Scientist: The target is a DUF2239 domain-containing protein from Pseudomonadota, with this sequence: MSDLLSKPCTAFEGHRLLLAGPLVEVALAVKTATEGGSPNAILVFDDTTGHVVDLDLRGSTAEIIERLSRPPQTFVGRHRPPATEPAEPAKDEGTEARGRGRPKLGVVSREVTLLPKQWDWLATQPGGASAVLRRLVDDARRNGGERQARRAAQEAAYHFMQAIAGDLPGYEEATRALFANDRLRLEHRIADWPHDIRAHALRLAFGAPDAPTSESDRKETP

The starting minibinder is: MTPDEQFDEAREELRRADIRDPDQRERLERRYDRLVDLYRSGSGRAPSLNEIALFAARIRQYARR

Modelled complex:
């Protein structure tokens, strides 16, 4: 509900960053800049998705806030744009919640079938098969979350660059570097771009504004 | 007025623009093609009228060299 007004946004006036902050604060700053006679078009970006946010800034501050509080209308997507950039493998994730018996100690026993060589390998591991399997499953879950976050960051940076930088030199090579997760090559390809566009693209792609997510480190103490 | 009319107007503006740097013209043409593809795909947010207006302003900016 209040997420609509607080979602992180960044406004660009031409090629310069005007303001970054919650949607409501960015919208009001854009209204002020527009009423001050800004000669440049102003774009507002959703920093999570990289998409342009369309704002209706007519009327009073109260009218603007009321309109921003309504859910935005969303297209039902049909096709994605043709992309020449490298594609990442898709992955499927299901949810399961099955169990006939309930263990008393927070673990659940289930029968699994592995190849004989896999059982042989597990038998050589310190701690035993169950401990190794738990570690491998936890590692896979963590790696899957990291890949998903990387893809989301790459997509946000891509949408931002597409909307504001699509005619700048090296755009296609920059896009390739972005999806290759290659920070140095991306920095090289966009070195001549306007400073604020370059900095924001890198921030979306690699310097995530998720620095507060490290606060979940309290999960590490078990 | 409509998104289709705005795209048609931007295409004509790009065609008529006296853009001295042929590399810059090619980049603008490729950007136009991507914007049109975004609009037709329907996935996520289509380009806004503000994005199309910004693109038109960029064409005019380069055409005055």
């Amino acid at each position: 509900m209040s997420d609509l007004l607080s979602k992180p946004c960044t406004a660009f006036e031409g090629h310069r960053l005007l303001l970054a902050g919650p949607l409501v604060e960015v919208a009001l700053a854009v209204k002020t800049a527009t009423e001050g006679g800004s000669p440049n078009a102003i774009l507002v970006f959703d920093d999570t998705t990289g998409h342009v946010v369309d704002l209706d800034l007519r009327g009073s501050t109260a009218e603007i806030i009321e309109r921003l509080s309504r859910p935005p209308q969303t297209f039902v997507g049909r096709h994605r744009p043709p992309a020449t950039e490298p594609a990442e493998p898709a992955k499927d994730e299901g949810t399961e919640a099955r169990g006939r018996g309930r263990p008393k100690l927070g673990v659940v026993s289930r029968e699994v079938t592995l190849l004989p060589k896999q059982w042989d390998w597990l038998a050589t591991q310190p701690g035993g098969a169950s401990a190794v399997l738990r570690r491998l499953v936890d590692d896979a879950r963590r790696n899957g979350g990291e890949r998903q976050a990387r893809r989301a960051a790459q997509e946000a940076a891509y949408h931002f660059m597409q909307a504001i930088a699509g005619d700048l030199p090296g755009y296609e090579e920059a896009t390739r570097a972005l999806f290759a997760n290659d920070r140095l090559r991306l920095e090289h390809r966009i070195a001549d771009w306007p400073h604020d566009i370059r900095a924001h693209a890198l921030r979306l792609a690699f310097g995530a504004p998720d620095a507060p997510t490290s606060e979940s480190d309290r999960k590490e103490t078990p | 007025m409509t998104p289709d009319e705005q795209f048609d107007e931007a295409r004509e503006e790009l065609r008529r623009a006296d853009i001295r740097d042929p590399d810059q013209r090619e980049r603008l043409e490729r950007r136009y093609d991507r914007l049109v593809d975004l609009y037709r795909s329907g996935s996520g947010r289509a380009p806004s009228l503000n994005e199309i207006a910004l693109f038109a302003a960029r064409i005019r900016q380069y055409a005055r060299r």

Colleague: Every structure and binding effect we discuss is inferred by computation rather than measured.

Scientist: Tell me whether L to I at position 54 of the binder affects how it binds the target.

Colleague: It doesn't appear to, so the starting design remains our reference. Either side chain rests against the target's A41 and L43 from helix 3. The binder's N50 gains a hydrogen bond to target D54, without a predicted benefit.

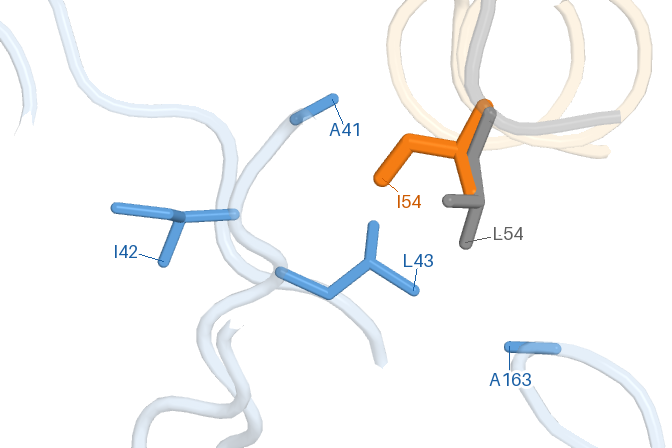
L to I at position 54, with the old side chain gray, the new one orange, and target A41, I42, L43 and A163 blue. Here and below, any dashes link polar atoms that lie close in one sampled model; the text follows the consensus of the predictions, so the two can differ.

Scientist: How would binding shift if the binder took on E to N at position 51?

Colleague: It would likely weaken sharply. The glutamate in helix 3 lies against target V52, and the mutant cannot be placed reliably on the target. Perhaps asparagine is too short and polar to cover that valine.

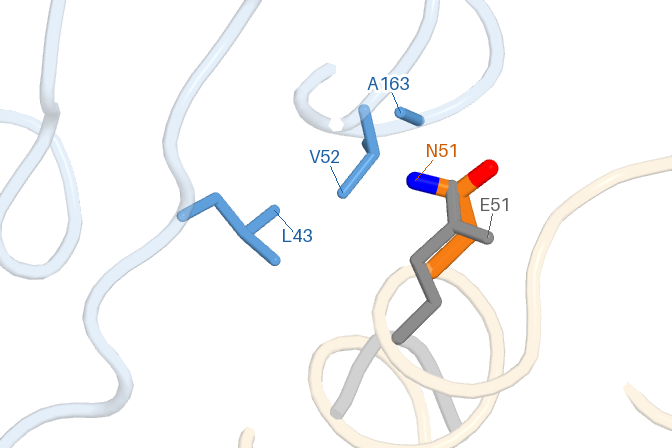
E to N at position 51, with target L43, V52 and A163.

Scientist: Is L to K at position 28 expected to enhance or reduce affinity?

Colleague: It's expected to reduce it greatly. The leucine in helix 2 sits against target D167. Lysine might seem a natural partner for aspartate, but no dependable bound arrangement emerges, suggesting that leucine's fit matters more than added charge.

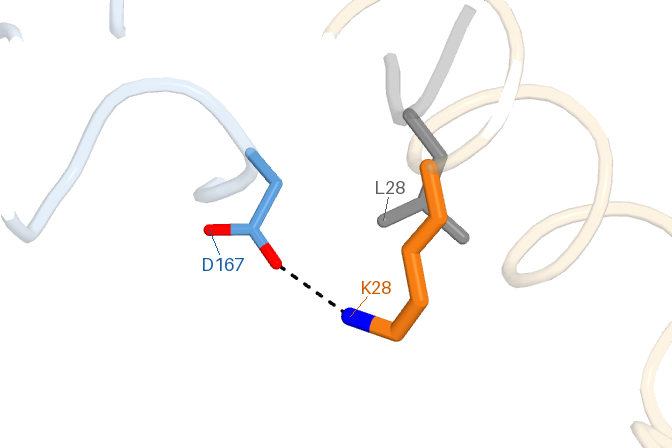
L to K at position 28, with target D167.

Scientist: Tell me whether R to W at position 31, together with N to P at position 50, affects binding.

Colleague: It seems to: predicted binding improves, and this mutant becomes the reference. In helix 2, tryptophan gives up arginine's salt bridge to target D167 but still lies against G166 and D167. It also reaches I164, and hydrogen-bonds to the target backbone at Q162 instead of A163. The binder's L54 now meets I164 too. Position 50 only grazes the target either way, though proline may suit the start of helix 3. Neither edit can take the credit alone.

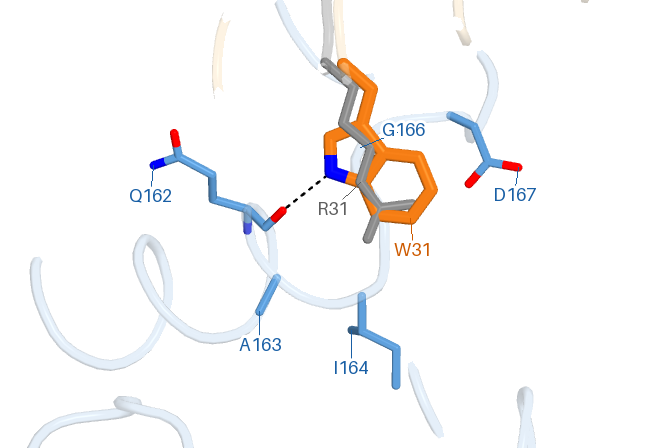
R to W at position 31, with target Q162, A163, I164, G166 and D167.

Scientist: How would binding shift with L to Y at position 54?

Colleague: It would probably strengthen greatly, making this the new reference. Tyrosine keeps leucine's contacts with target A41, L43 and I164, and extends to G14, hydrogen-bonding to its backbone. The ring plausibly fills the nonpolar patch while the hydroxyl anchors its edge. Elsewhere, the binder's P50 settles against target D54, and its Q24 loses a hydrogen bond to the D167 backbone.

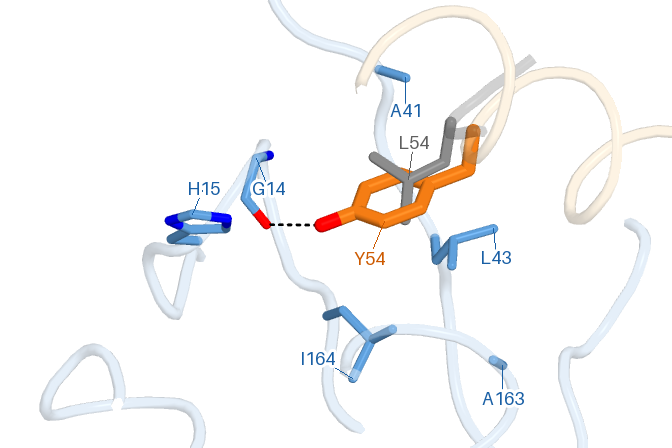
L to Y at position 54, with target G14, H15, A41, L43 and I164.

Scientist: Should we expect R to Y at position 45 to raise or lower affinity?

Colleague: Neither is expected, so the reference stands. This loop arginine touches and hydrogen-bonds to target H51. Tyrosine loses the bond but leans on both H51 and H159, possibly an even trade.

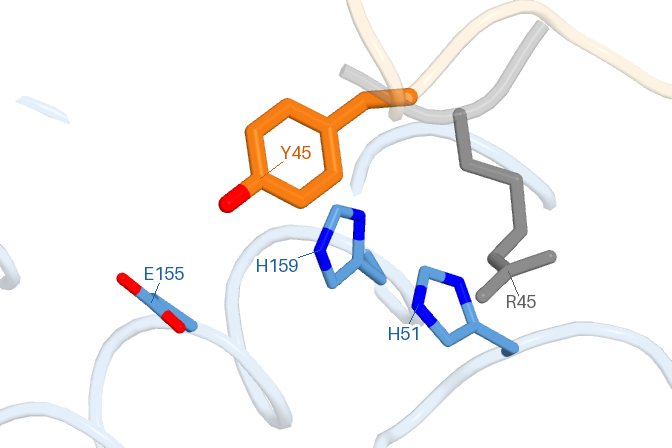
R to Y at position 45, with target H51, E155 and H159.

Scientist: Tell me whether Y to V at position 62 affects binding.

Colleague: It doesn't in the prediction. Both residues merely brush target D167 from helix 3. The binder's R58 loses its contacts with target H15 and its hydrogen bond to the I164 backbone, at no evident cost.

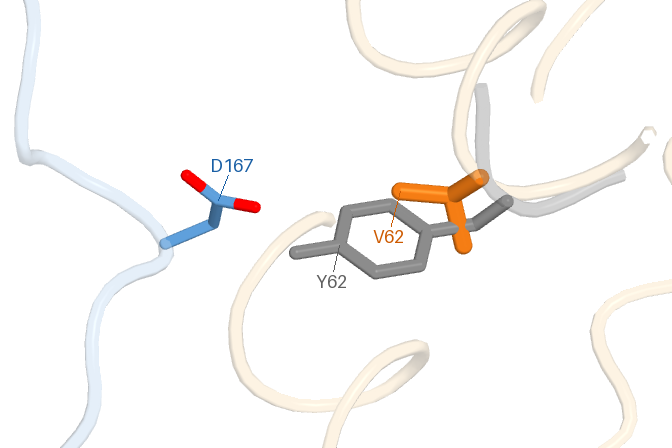
Y to V at position 62, with target D167.

Scientist: How would binding shift with R to A at position 45 and Y to H at position 62?

Colleague: It would probably not shift. Alanine lets go of target H51, and histidine stays as marginal to target D167 as tyrosine is. The loop's hold on H51 looks dispensable.

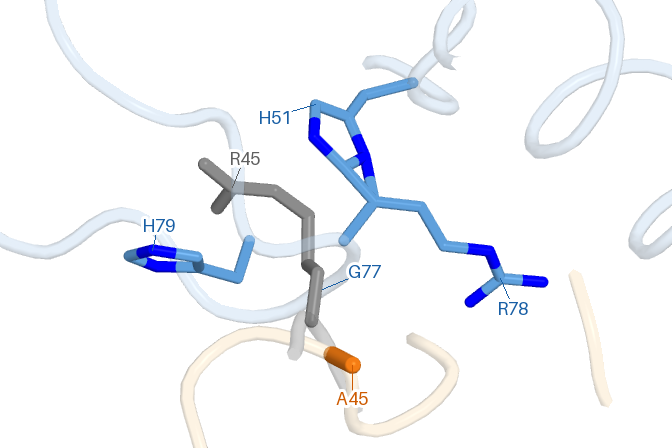
R to A at position 45, with target H51, G77, R78 and H79.

Scientist: Is L to N at position 35, with G to P at position 44, expected to enhance or reduce affinity?

Colleague: It's expected to reduce it. Asparagine in helix 2 gains a hydrogen bond to target Q162, but the binder's L38 parts from Q162 and its R45 from target H51. Loop position 44 makes no lasting contact either way. Losing a helix-friendly leucine or stiffening the loop could unsettle this region.

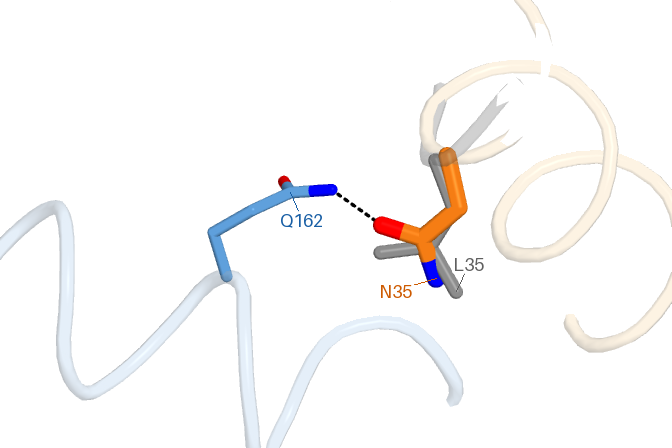
L to N at position 35, with target Q162.

Scientist: Tell me whether R to P at position 30 affects binding.

Colleague: It seems to: predicted binding weakens severely. Arginine forms a salt bridge with target E172, and the mutant yields no trustworthy complex. Proline removes the charge and cannot donate a backbone hydrogen bond, so it may also distort helix 2.

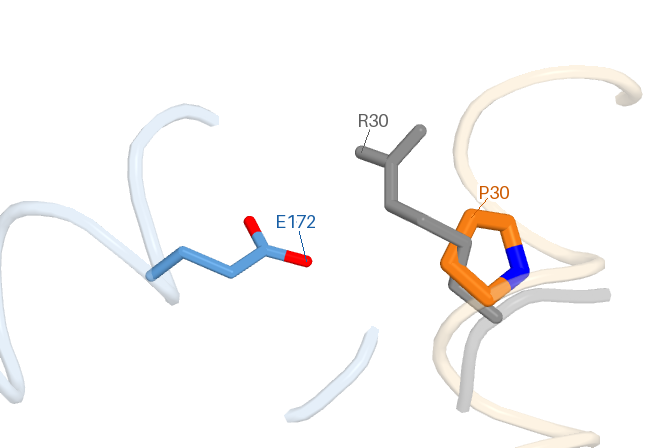
R to P at position 30, overlaid on the reference's pose, with target E172.

Scientist: How would binding shift with Q to L at position 6?

Colleague: It would probably stay the same. This position is in helix 1, where neither residue keeps contact with the target.

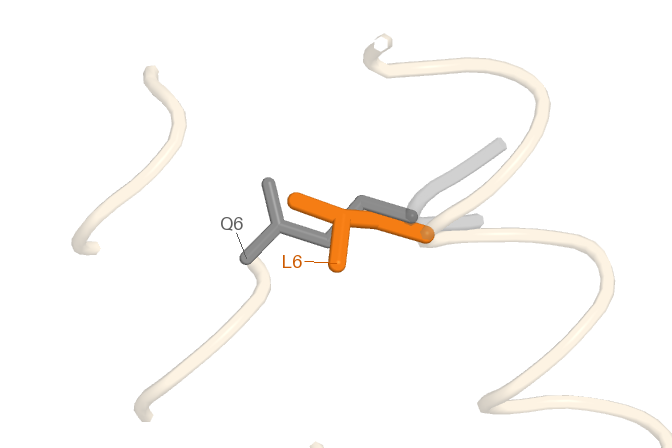
Q to L at position 6, with no target residue near enough to draw.

Scientist: Would G to P at position 44, with R to Y at position 45, enhance or reduce affinity?

Colleague: It's expected to do neither. The loop leaves target H51: tyrosine lies against Y158 and H159, with a backbone hydrogen bond to Q162, and proline skims H159. The binder's P50 also meets target V52. Since P44 is tolerated here, suspicion for the earlier loss falls on N35, though that edit is never isolated.

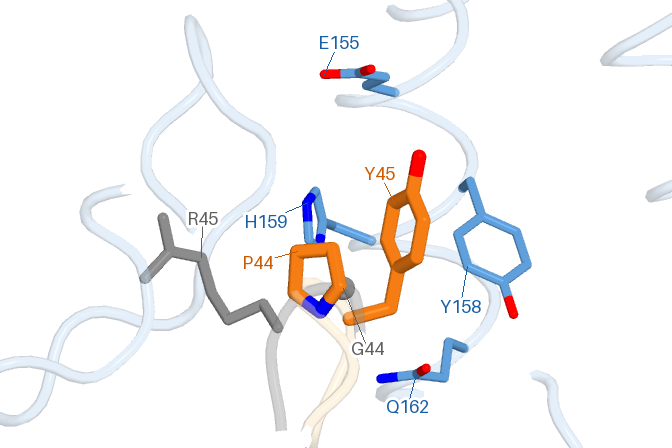
G to P at position 44 and R to Y at position 45, with the old binder overlaid on the new pose beside target E155, Y158, H159 and Q162.

Scientist: Tell me whether T to S at position 2 affects binding.

Colleague: It isn't predicted to. Neither residue engages the target from this terminal loop. The binder's R45 picks up a hydrogen bond to the backbone of target V52, to no apparent advantage.

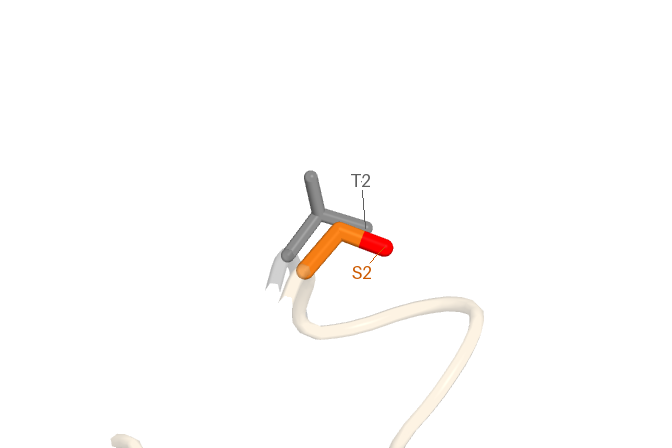
T to S at position 2, with no target residue near enough to draw.

Scientist: How would binding shift with R to L at position 27 and L to F at position 38?

Colleague: It would likely weaken a great deal. Both sit in helix 2, where R27 hydrogen-bonds to the backbone of target D167 and lies along D167 and P169, while L38 touches target Q162. The mutant's placement is uncertain. Leucine's side chain cannot make that bond, and phenylalanine may crowd its site; either could be responsible.

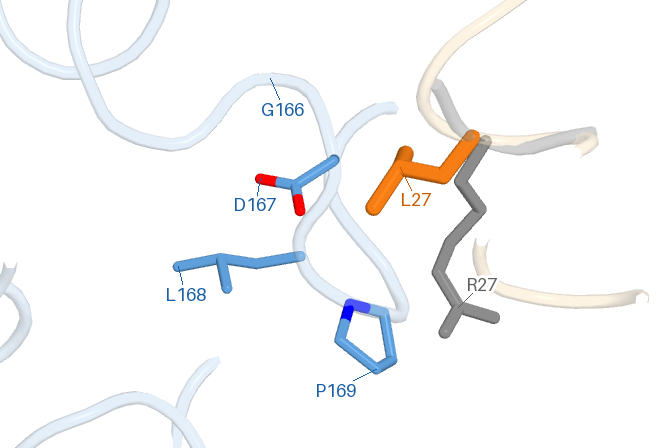
R to L at position 27, overlaid on the reference's pose, with target G166, D167, L168 and P169.

Scientist: Is L to H at position 38, with E to I at position 51, expected to raise or lower affinity?

Colleague: It's expected to do neither. Histidine still touches target Q162, and isoleucine keeps V52 while losing A163. The binder's R45 releases target H51. Set beside the asparagine mutant, this suggests position 51 needs enough nonpolar surface to cover V52 more than it needs a charge.

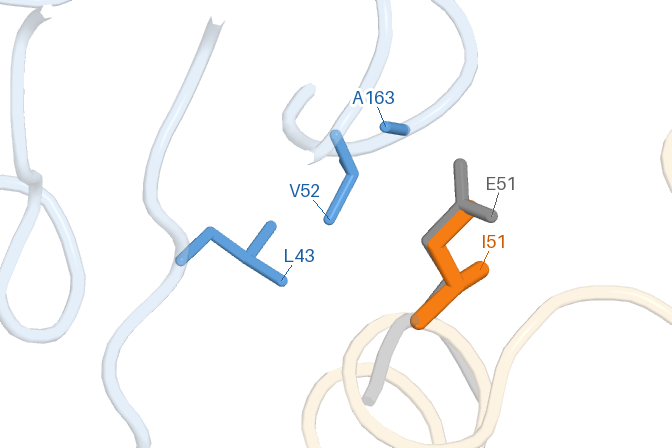
E to I at position 51, with target L43, V52 and A163.

Scientist: Tell me whether R to I at position 27, with R to F at position 45, affects binding.

Colleague: It seems to: modelled binding drops steeply. In the reference, R27 holds target D167 and P169, and R45 holds H51; the mutant finds no convincing fit. Because position 45 accepts tyrosine and alanine, losing R27 is the likelier cause.

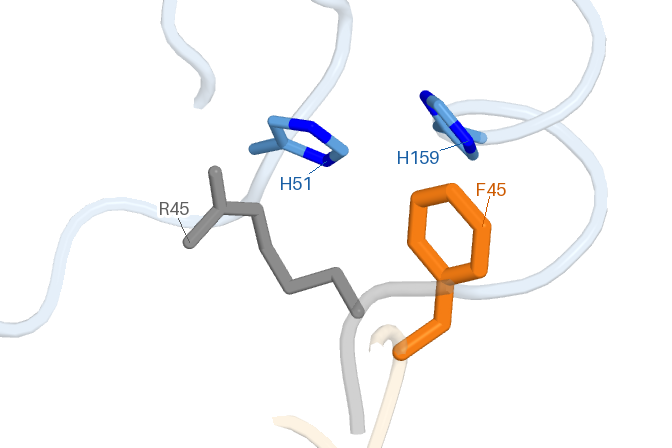
R to F at position 45, overlaid on the reference's pose, with target H51 and H159.

Scientist: How would binding shift with R to Y at position 30 and W to T at position 31?

Colleague: It would likely weaken sharply. Tyrosine touches target E172 but replaces the salt bridge with a hydrogen bond. Threonine contacts target G166 and bonds to its backbone, giving up tryptophan's contacts with Q162, I164 and D167. The binder's R45 also moves from target H51 to Y158. Lost charge and lost bulk may both contribute.

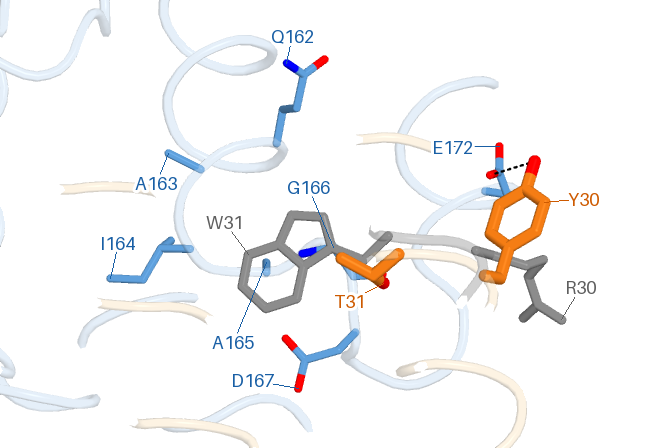
R to Y at position 30 and W to T at position 31, with target Q162, I164, G166, D167 and E172.

Scientist: Which design comes out best overall?

Colleague: The reference carrying R to W at position 31, N to P at position 50 and L to Y at position 54. It is predicted to bind far better than the start, with a confidently modelled interface: MTPDEQFDEAREELRRADIRDPDQRERLERWYDRLVDLYRSGSGRAPSLPEIAYFAARIRQYARR

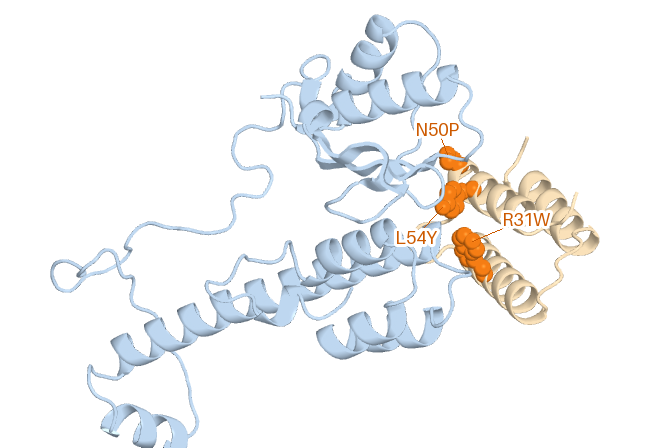
The whole final complex, with the target pale blue, the binder pale orange and the side chains changed from the start as orange spheres.

Scientist: So what does this target want from a binder?

Colleague: The predictions favor a helix 2 that closely follows the target's loop around D167. That means arginine at binder position 27, leucine at 28 and probably a bulky tryptophan at 31, with R30 and R34 pairing with target E172. On helix 3, the clearest gain is tyrosine at 54, covering target A41, L43 and I164 and bonding to G14. Position 51 should cover target V52, as glutamate or isoleucine does, and proline fits at 50. The binder's R58 bridges to target D167, though it, like R34, is never edited.

Binder positions 2, 6, 45 and 62 look permissive. The predictions argue against lysine at 28, proline at 30 and asparagine at 51. Less certainly, because they come paired, they also disfavor nonpolar replacements at 27, asparagine at 35, and tyrosine at 30 with threonine at 31.